# A nanobody against a Eubacteriales nucleotidyltransferase

The target was a nucleotidyltransferase from Eubacteriales, possibly a single domain of the full protein. The site lay mostly on helices, with a short loop alongside them.

Target sequence: MKKFEHYCSNLNVLSRAGQEDLTNEFIIGGIIDKFHIQFELGWKVLKELLKYEGRQEGNTGSPREILKAAYSIYGFLDEEIWLSMLKSRNSMTNIYDGIEAQKLVHVILDSYIPEFIRLRDNLQKRYPSLVETL

Starting nanobody: QVQLQESGGGLVQPGGSLRLSCAASGSPISRYINGWYRQVPGKERELVATIGIRGQTLFADSARGRFTISRGNAKNTVYLQMNNLKPEDTAVYYCWSLNPLDRDDFTWGQGTQVTVSS

In silico complex, binder last:
Amino acid sequence: MKKFEHYCSNLNVLSRAGQEDLTNEFIIGGIIDKFHIQFELGWKVLKELLKYEGRQEGNTGSPREILKAAYSIYGFLDEEIWLSMLKSRNSMTNIYDGIEAQKLVHVILDSYIPEFIRLRDNLQKRYPSLVETL
Amino acid sequence: QVQLQESGGGLVQPGGSLRLSCAASGSPISRYINGWYRQVPGKERELVATIGIRGQTLFADSARGRFTISRGNAKNTVYLQMNNLKPEDTAVYYCWSLNPLDRDDFTWGQGTQVTVSS
Repeated sequence: MKKFEHYCSNLNVLSRAGQEDLTNEFIIGGIIDKFHIQFELGWKVLKELLKYEGRQEGNTGSPREILKAAYSIYGFLDEEIWLSMLKSRNSMTNIYDGIEAQKLVHVILDSYIPEFIRLRDNLQKRYPSLVETL
Repeated sequence: QVQLQESGGGLVQPGGSLRLSCAASGSPISRYINGWYRQVPGKERELVATIGIRGQTLFADSARGRFTISRGNAKNTVYLQMNNLKPEDTAVYYCWSLNPLDRDDFTWGQGTQVTVSS
């Protein structure tokens, strides 16, 4: 599954974000951009899996509908964290305030990256055919 | 909602040490990402250090190797140990707490002055 391959590739980069100089605005912006990409890949992987499982939500829907349907099938998902990610992705502020951008980066490092890793690991375990395409 | 009060600032000679404390009330700080920013007058605030809910720490390059950050859950307090202080460390230091599930649940302390001077 190509979306899962891209998910893992982008995550390999994003997961190293804590090793960078977090006082650098370009680093902060890059981490946020990588998060946006990672989140888009994550809910779209779930969308494809819902279609694979024959769920109608996989044929329609916003990220919110996909995530809600995914929770009912994938008990390893942390609903609160994924909803927090969705809120962060939907924020209308372009993160112009340096403090707001740094707050988001702190949450990405502390909470979002571990949840992205958890999704990767659980999907590799549950869907061995996905591992074969890596 | 957490409330924060810093203490431990003051005047110190170059090469000296200070320990800043950030006492929290209203909520257990173990549920929050905590950290320190500093601000020199006329400049933007900059990150100094963070401590995550699982105890992971991060430091700005200017602080790495000289500063440590810790959390005493029994006293609901975050600490910043600053060693080998330099004049460029002179700033107002602000502690902060951030709810990782709700970025609107974010609190600053009032700040404590650190002055490193001969």

All structures and outcomes here were computed, and none was measured in a laboratory. Residues are numbered sequentially along each chain rather than by an antibody scheme. Each round made one or two mutations in the incumbent, the best design so far, within the nanobody's binding loops (CDR1, CDR2 and CDR3).

## CDR3 and the helical face

Round 1 combined Gly52Thr in CDR2 with Arg103Thr in CDR3, and computed binding stayed about level. Position 52 only grazed the target's Asp110, before and after. The shorter Thr103 lost arginine's hydrogen bond to target Ser88, but kept the backbone hydrogen bond to target Lys103 and the packing against that residue, Leu104 and Val107. The Ser88 bond therefore looked dispensable, although contacts also shifted elsewhere. The starting design remained the incumbent.

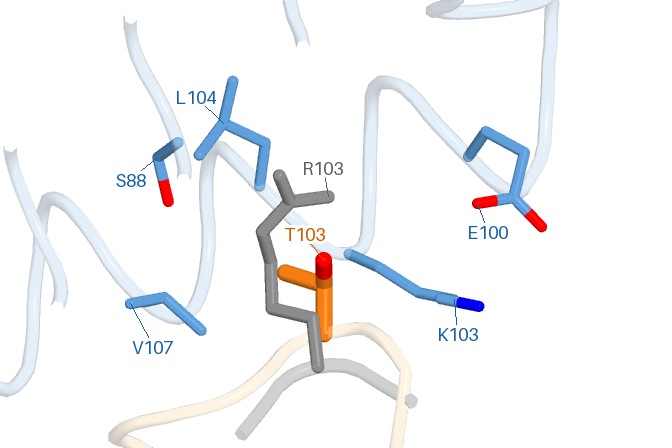
Arg103Thr beside target Ser88, Lys103, Leu104 and Val107, with the old side chain in gray, the new one in orange and target residues in blue. Only one of the repeated predictions is pictured each time, with dashes for its possible hydrogen bonds; only those that persist from model to model count as bonds in the text.

Round 2 tried Trp96His in CDR3, and the design was far less likely to bind, by the model. Tryptophan had rested against the target's His106, whereas the variant could not be placed reliably on the target. Histidine is much more polar, so a reasonable inference was that this spot needed a hydrophobic ring. The mutation was dropped.

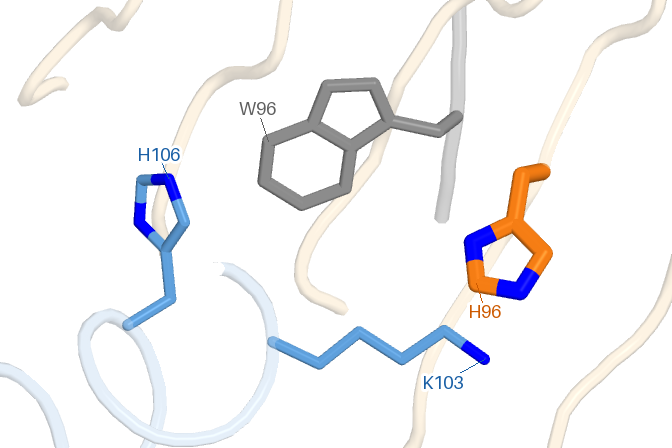
Trp96His near target Lys103 and His106.

Round 3 paired Gln56Asn in CDR2 with Arg103Leu, and the design ranked better. Gln56 had brushed target Asp110, while Asn56 made no lasting contact. Leu103 gave up the bond to target Ser88, kept the backbone bond to target Lys103 and lay against the neighbouring Leu104 and Val107, natural partners for a nonpolar side chain. Nearby, the binder's Pro100 gained a backbone hydrogen bond to target Ser84 and contact with Val107, and the binder's Leu101 reached target Ile81. CDR3 may have settled more snugly, but neither mutation could be credited alone. Both entered the incumbent.

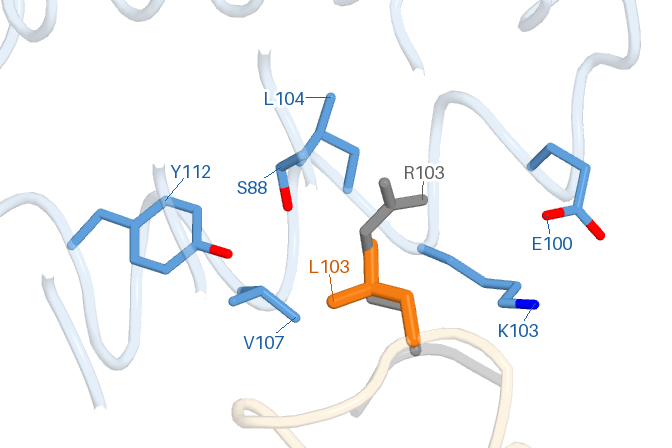
Arg103Leu among target Ser88, Lys103, Leu104 and Val107.

## CDR2 and CDR3 around target His106 and Asp110

Round 4 introduced Thr50Tyr in CDR2, which was predicted to impair binding. Threonine had only skimmed target His106, while tyrosine pressed against both His106 and Leu109. The added contact did not explain the decline, though the bulky ring may have crowded a spot suited to something small. Thr50 stayed.

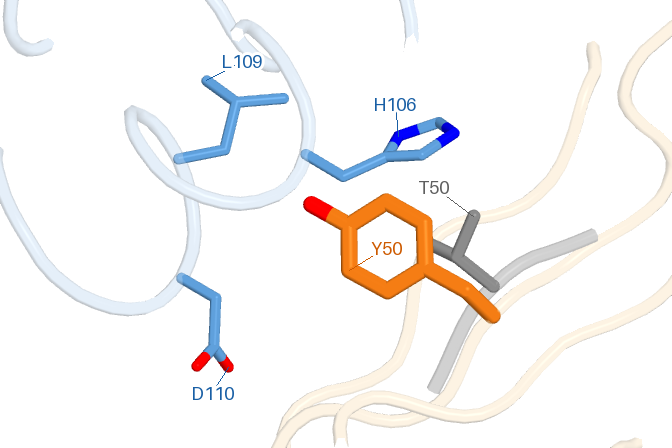
Thr50Tyr beside target His106, Leu109 and Asp110.

Round 5 made two CDR3 mutations, Leu98Phe and Asp102Tyr, and computed binding went down sharply. Leu98 had been nestled against target Lys103 and Val107, and Asp102 had formed a salt bridge, a pairing of opposite charges, with target Lys87. No trustworthy arrangement of the complex emerged for the variant. An oversized ring at 98, the lost charge at 102 or both could have been responsible, and neither mutation was kept.

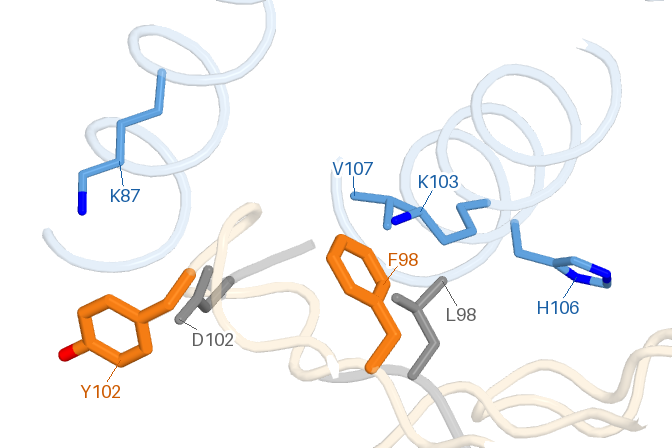
Leu98Phe and Asp102Tyr with target Lys87, Lys103, His106 and Val107.

Round 6 joined Ile53Val in CDR2 to Leu103Pro, and the result was inferior by the score. Val53 kept the backbone bond to target Asp110 and added packing there. Pro103 still touched target Leu104 and Val107, but the backbone bond to Lys103 disappeared. The binder's framework residue Tyr37 also lost its packing on target Gln102 and its hydrogen bond to His106. Proline restricts the backbone and may have reshaped CDR3, though its effect was not isolated. The incumbent held.

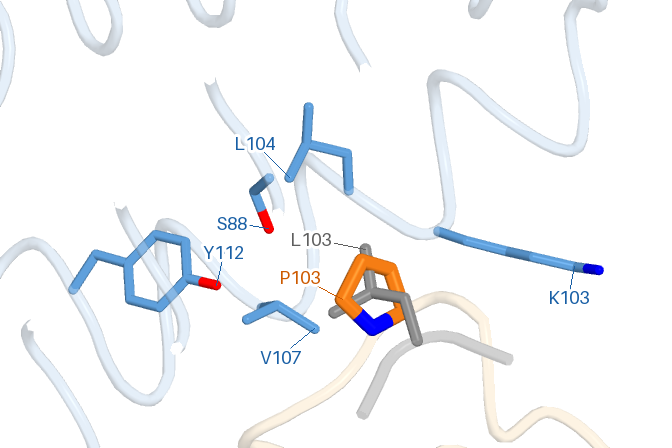
Leu103Pro facing target Lys103, Leu104 and Val107.

Round 7 placed Ile53Thr and Leu58Asn in CDR2, and the pair was predicted to improve binding. Thr53 retained the backbone bond to target Asp110, added a side-chain hydrogen bond and packed against it. Leu58 had made only glancing contact around the target's loop, whereas Asn58 hydrogen-bonded to the backbone of target Gly18 and Glu20 and leaned on Leu22. Each mutation put a polar group beside a polar partner, a plausible source of the gain, though their shares were unknown. Both were carried forward.

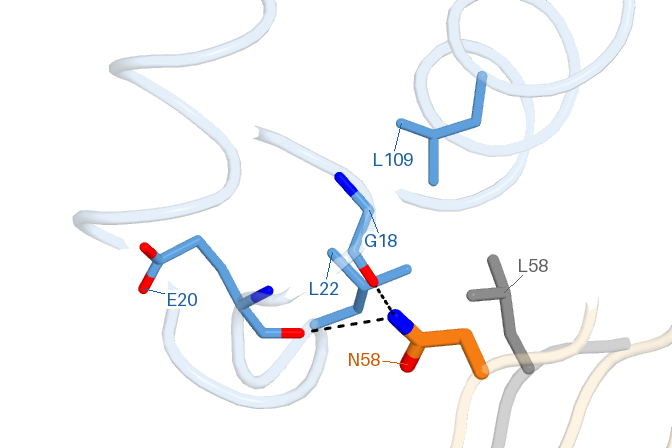
Leu58Asn beside target Gly18, Glu20 and Leu22.

## Packing along the helices

Round 8 tested Leu103Ile, and the design ranked about the same. Isoleucine packed against target Lys103 and Leu104, without leucine's backbone bond to Lys103 or its contact with Val107. Neither interaction appeared essential, which also made the missing bond a weak explanation for round 6. The incumbent kept Leu103.

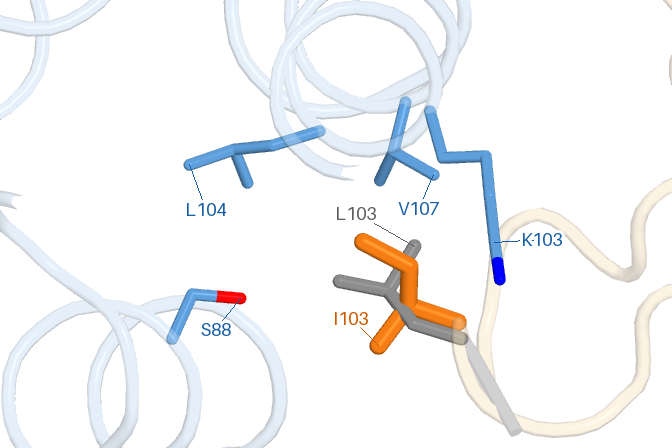
Leu103Ile with target Ser88, Lys103, Leu104 and Val107.

Round 9 combined Thr50Tyr with Leu101Phe in CDR3, and the design ranked far worse. Tyr50 again lay against target His106, while Phe101 touched target Ile81 as well as Glu80, leucine's partner. These contacts offered no clear reason for so large a fall. Round 4 cast suspicion on the tyrosine, but this pair could not separate the two effects. Both were discarded.

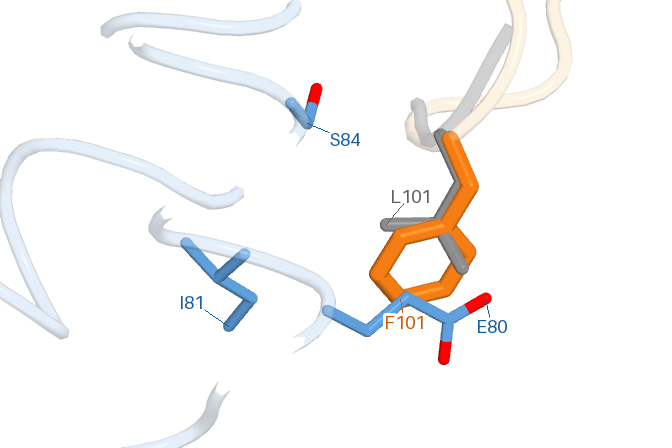
Leu101Phe near target Glu80, Ile81 and Ser84.

Round 10 tried Trp96Phe, and computed binding went up. Phenylalanine lay against target His106 as tryptophan had. Around it, the binder's Tyr37 regained its hydrogen bond to that histidine, Leu98 gained contact with it too, and Leu103 added packing against target Lys103. A smaller ring that remained hydrophobic probably let its neighbours close in. This also suggested that polarity, more than size, had been the trouble with histidine in round 2. Phe96 joined the incumbent.

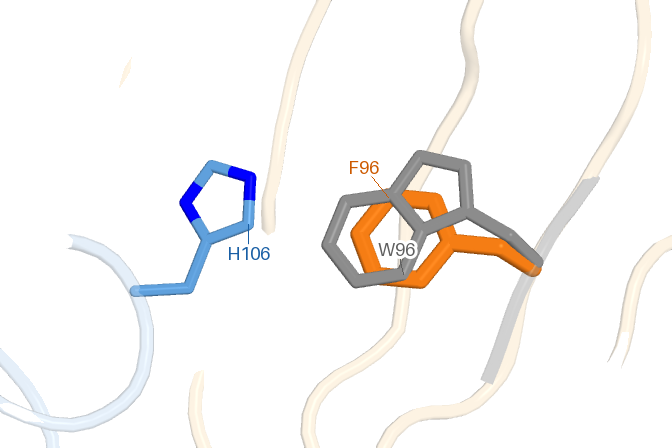
Trp96Phe beside target His106.

Round 11 made the CDR1 mutation Ile33Arg, which was predicted to impair binding severely. Isoleucine had touched target His106, Val107 and Asp110. Arginine gained a salt bridge to Asp110 but lost Val107, and the binder's Tyr37, Leu47 and Thr50 all lost interactions with target His106. The long, charged side chain seemed to disturb a closely packed cluster, at a cost the salt bridge could not repay. Ile33 was retained.

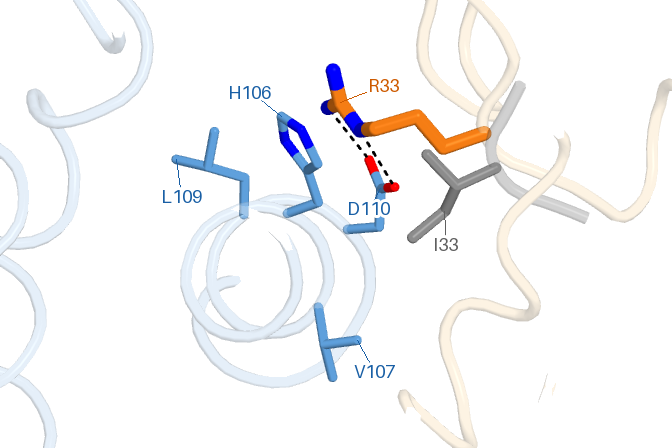
Ile33Arg among target His106, Val107, Leu109 and Asp110.

## The CDR3 tip and the surroundings of target Asp110

Round 12 put Pro100Leu and Leu103Tyr into CDR3, and the design was less likely to bind, by the model. Pro100 had touched the target only lightly in this incumbent, while Leu100 packed against target Ser111 and formed a backbone bond to it. Tyr103 reached target Ser88 and Ile95 and hydrogen-bonded to Ser91, giving up Val107 and the backbone bond to Lys103. The binder's Asp104 came near the similarly charged target Glu100, and its Trp108 lost contact with target Ile99. The loop may have shifted unfavorably, but no single cause stood out. Neither mutation was adopted.

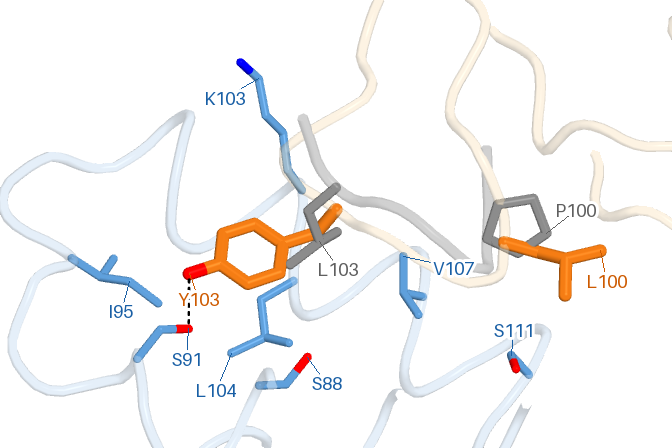
Leu103Tyr and Pro100Leu with target Ser88, Ser91, Ile95, Lys103 and Ser111.

Round 13 restored two starting residues through Thr53Ile and Leu103Arg, and computed binding was essentially unchanged. Ile53 kept only the backbone bond to target Asp110. Arg103 lost target Val107 and the backbone bond to Lys103, but gained a hydrogen bond to Ser91, packing on Ile95 and a salt bridge with Glu100. Gains may have offset losses, or the advances in rounds 3 and 7 may have owed more to the accompanying mutations. The incumbent stood.

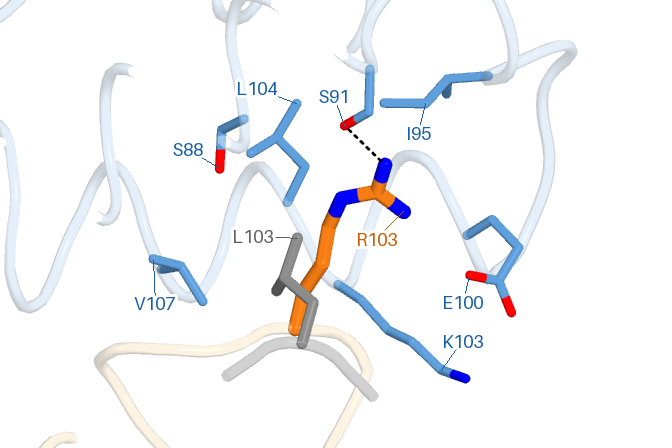
Leu103Arg near target Ser91, Ile95, Glu100, Lys103 and Leu104.

Round 14 paired Ile33Val with Thr53Val, and the result was comparable by the score. Val33 kept contact with target Asp110 but fell short of His106 and Val107. Val53 preserved the backbone bond and packing at target Asp110, with no hydroxyl for the side-chain bond. Set beside round 11, this suggested that position 33 tolerated a smaller nonpolar residue much better than a long charged one. Neither valine was taken up.

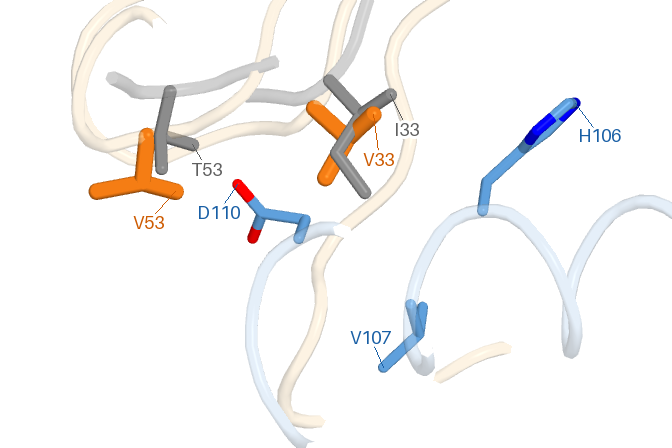
Ile33Val and Thr53Val beside target His106, Val107 and Asp110.

Round 15 tried Arg54Trp in CDR2 with Pro100Ile, and the design was about as likely to bind, by the model. Trp54 hydrogen-bonded to the backbone of target Asp110, as arginine had, and Ile100 replaced proline's light contacts with a backbone bond to target Ser84. The binder's Asn56 gained a bond to target Asp110, while interactions with target Gly18, Ile81 and Ile99 were lost elsewhere. These changes may have cancelled out, and the incumbent was retained.

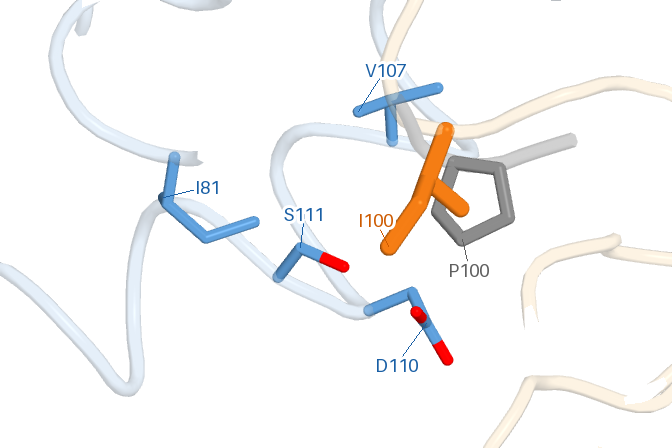
Pro100Ile with target Ile81, Val107, Asp110 and Ser111.

Round 16 combined Thr53Arg with Leu101Phe, and computed binding held steady. Arg53 kept the backbone bond to target Asp110, formed a salt bridge with it and hydrogen-bonded to Ser111. Phe101 covered target Glu80 and Ile81, as leucine did in this incumbent. Its apparent harmlessness here pointed further toward Tyr50 as the liability in round 9. Neither mutation was carried forward.

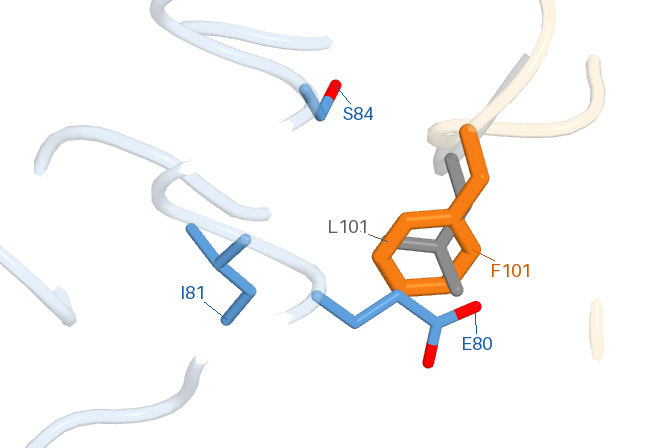
Leu101Phe alongside target Glu80, Ile81 and Ser84.

## The whole interface

The best design was the incumbent from round 10, carrying Ile53Thr, Gln56Asn, Leu58Asn, Trp96Phe and Arg103Leu. It ranked far better than the starting nanobody, and its interface was predicted with confidence.

Final sequence: QVQLQESGGGLVQPGGSLRLSCAASGSPISRYINGWYRQVPGKERELVATIGTRGNTNFADSARGRFTISRGNAKNTVYLQMNNLKPEDTAVYYCFSLNPLDLDDFTWGQGTQVTVSS

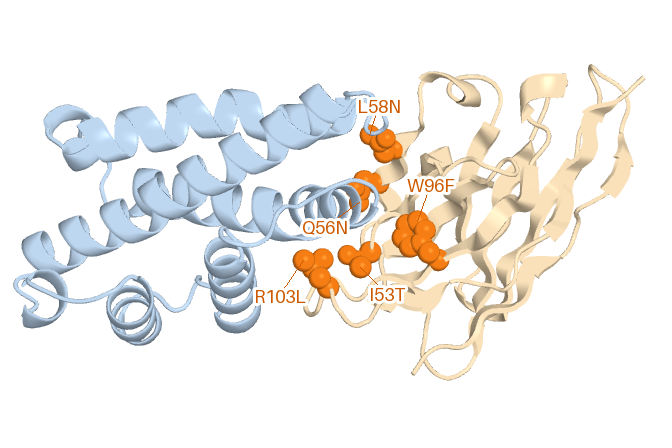
The final complex, with the target in pale blue, the binder in pale orange and side chains that differ from the start as orange spheres.

The predictions favored a compact, mostly nonpolar cluster around target His106 and Val107, supplied by the binder's Ile33, Leu47, Thr50, Phe96 and Leu98, with hydrogen bonds from Tyr37. The clearest preferences were for a hydrophobic ring at 96, with phenylalanine ahead of tryptophan, a small residue at 50 and a branched nonpolar one at 33.

Around that cluster, the favored design used Asn58 to reach the backbone of the target's loop, although its benefit was never isolated. Binder position 53 kept its backbone bond to target Asp110 with every side chain tried. Position 101 accepted leucine or phenylalanine, and position 103 accepted leucine, isoleucine, threonine or arginine against target Leu104.

The predictions disfavored histidine at binder position 96, tyrosine at 50 and arginine at 33. They also disfavored the pairs Leu98Phe with Asp102Tyr, Ile53Val with Leu103Pro, and Pro100Leu with Leu103Tyr. Added bulk or a new salt bridge was no guarantee of better predicted binding, and a close fit around target His106 appeared to matter more.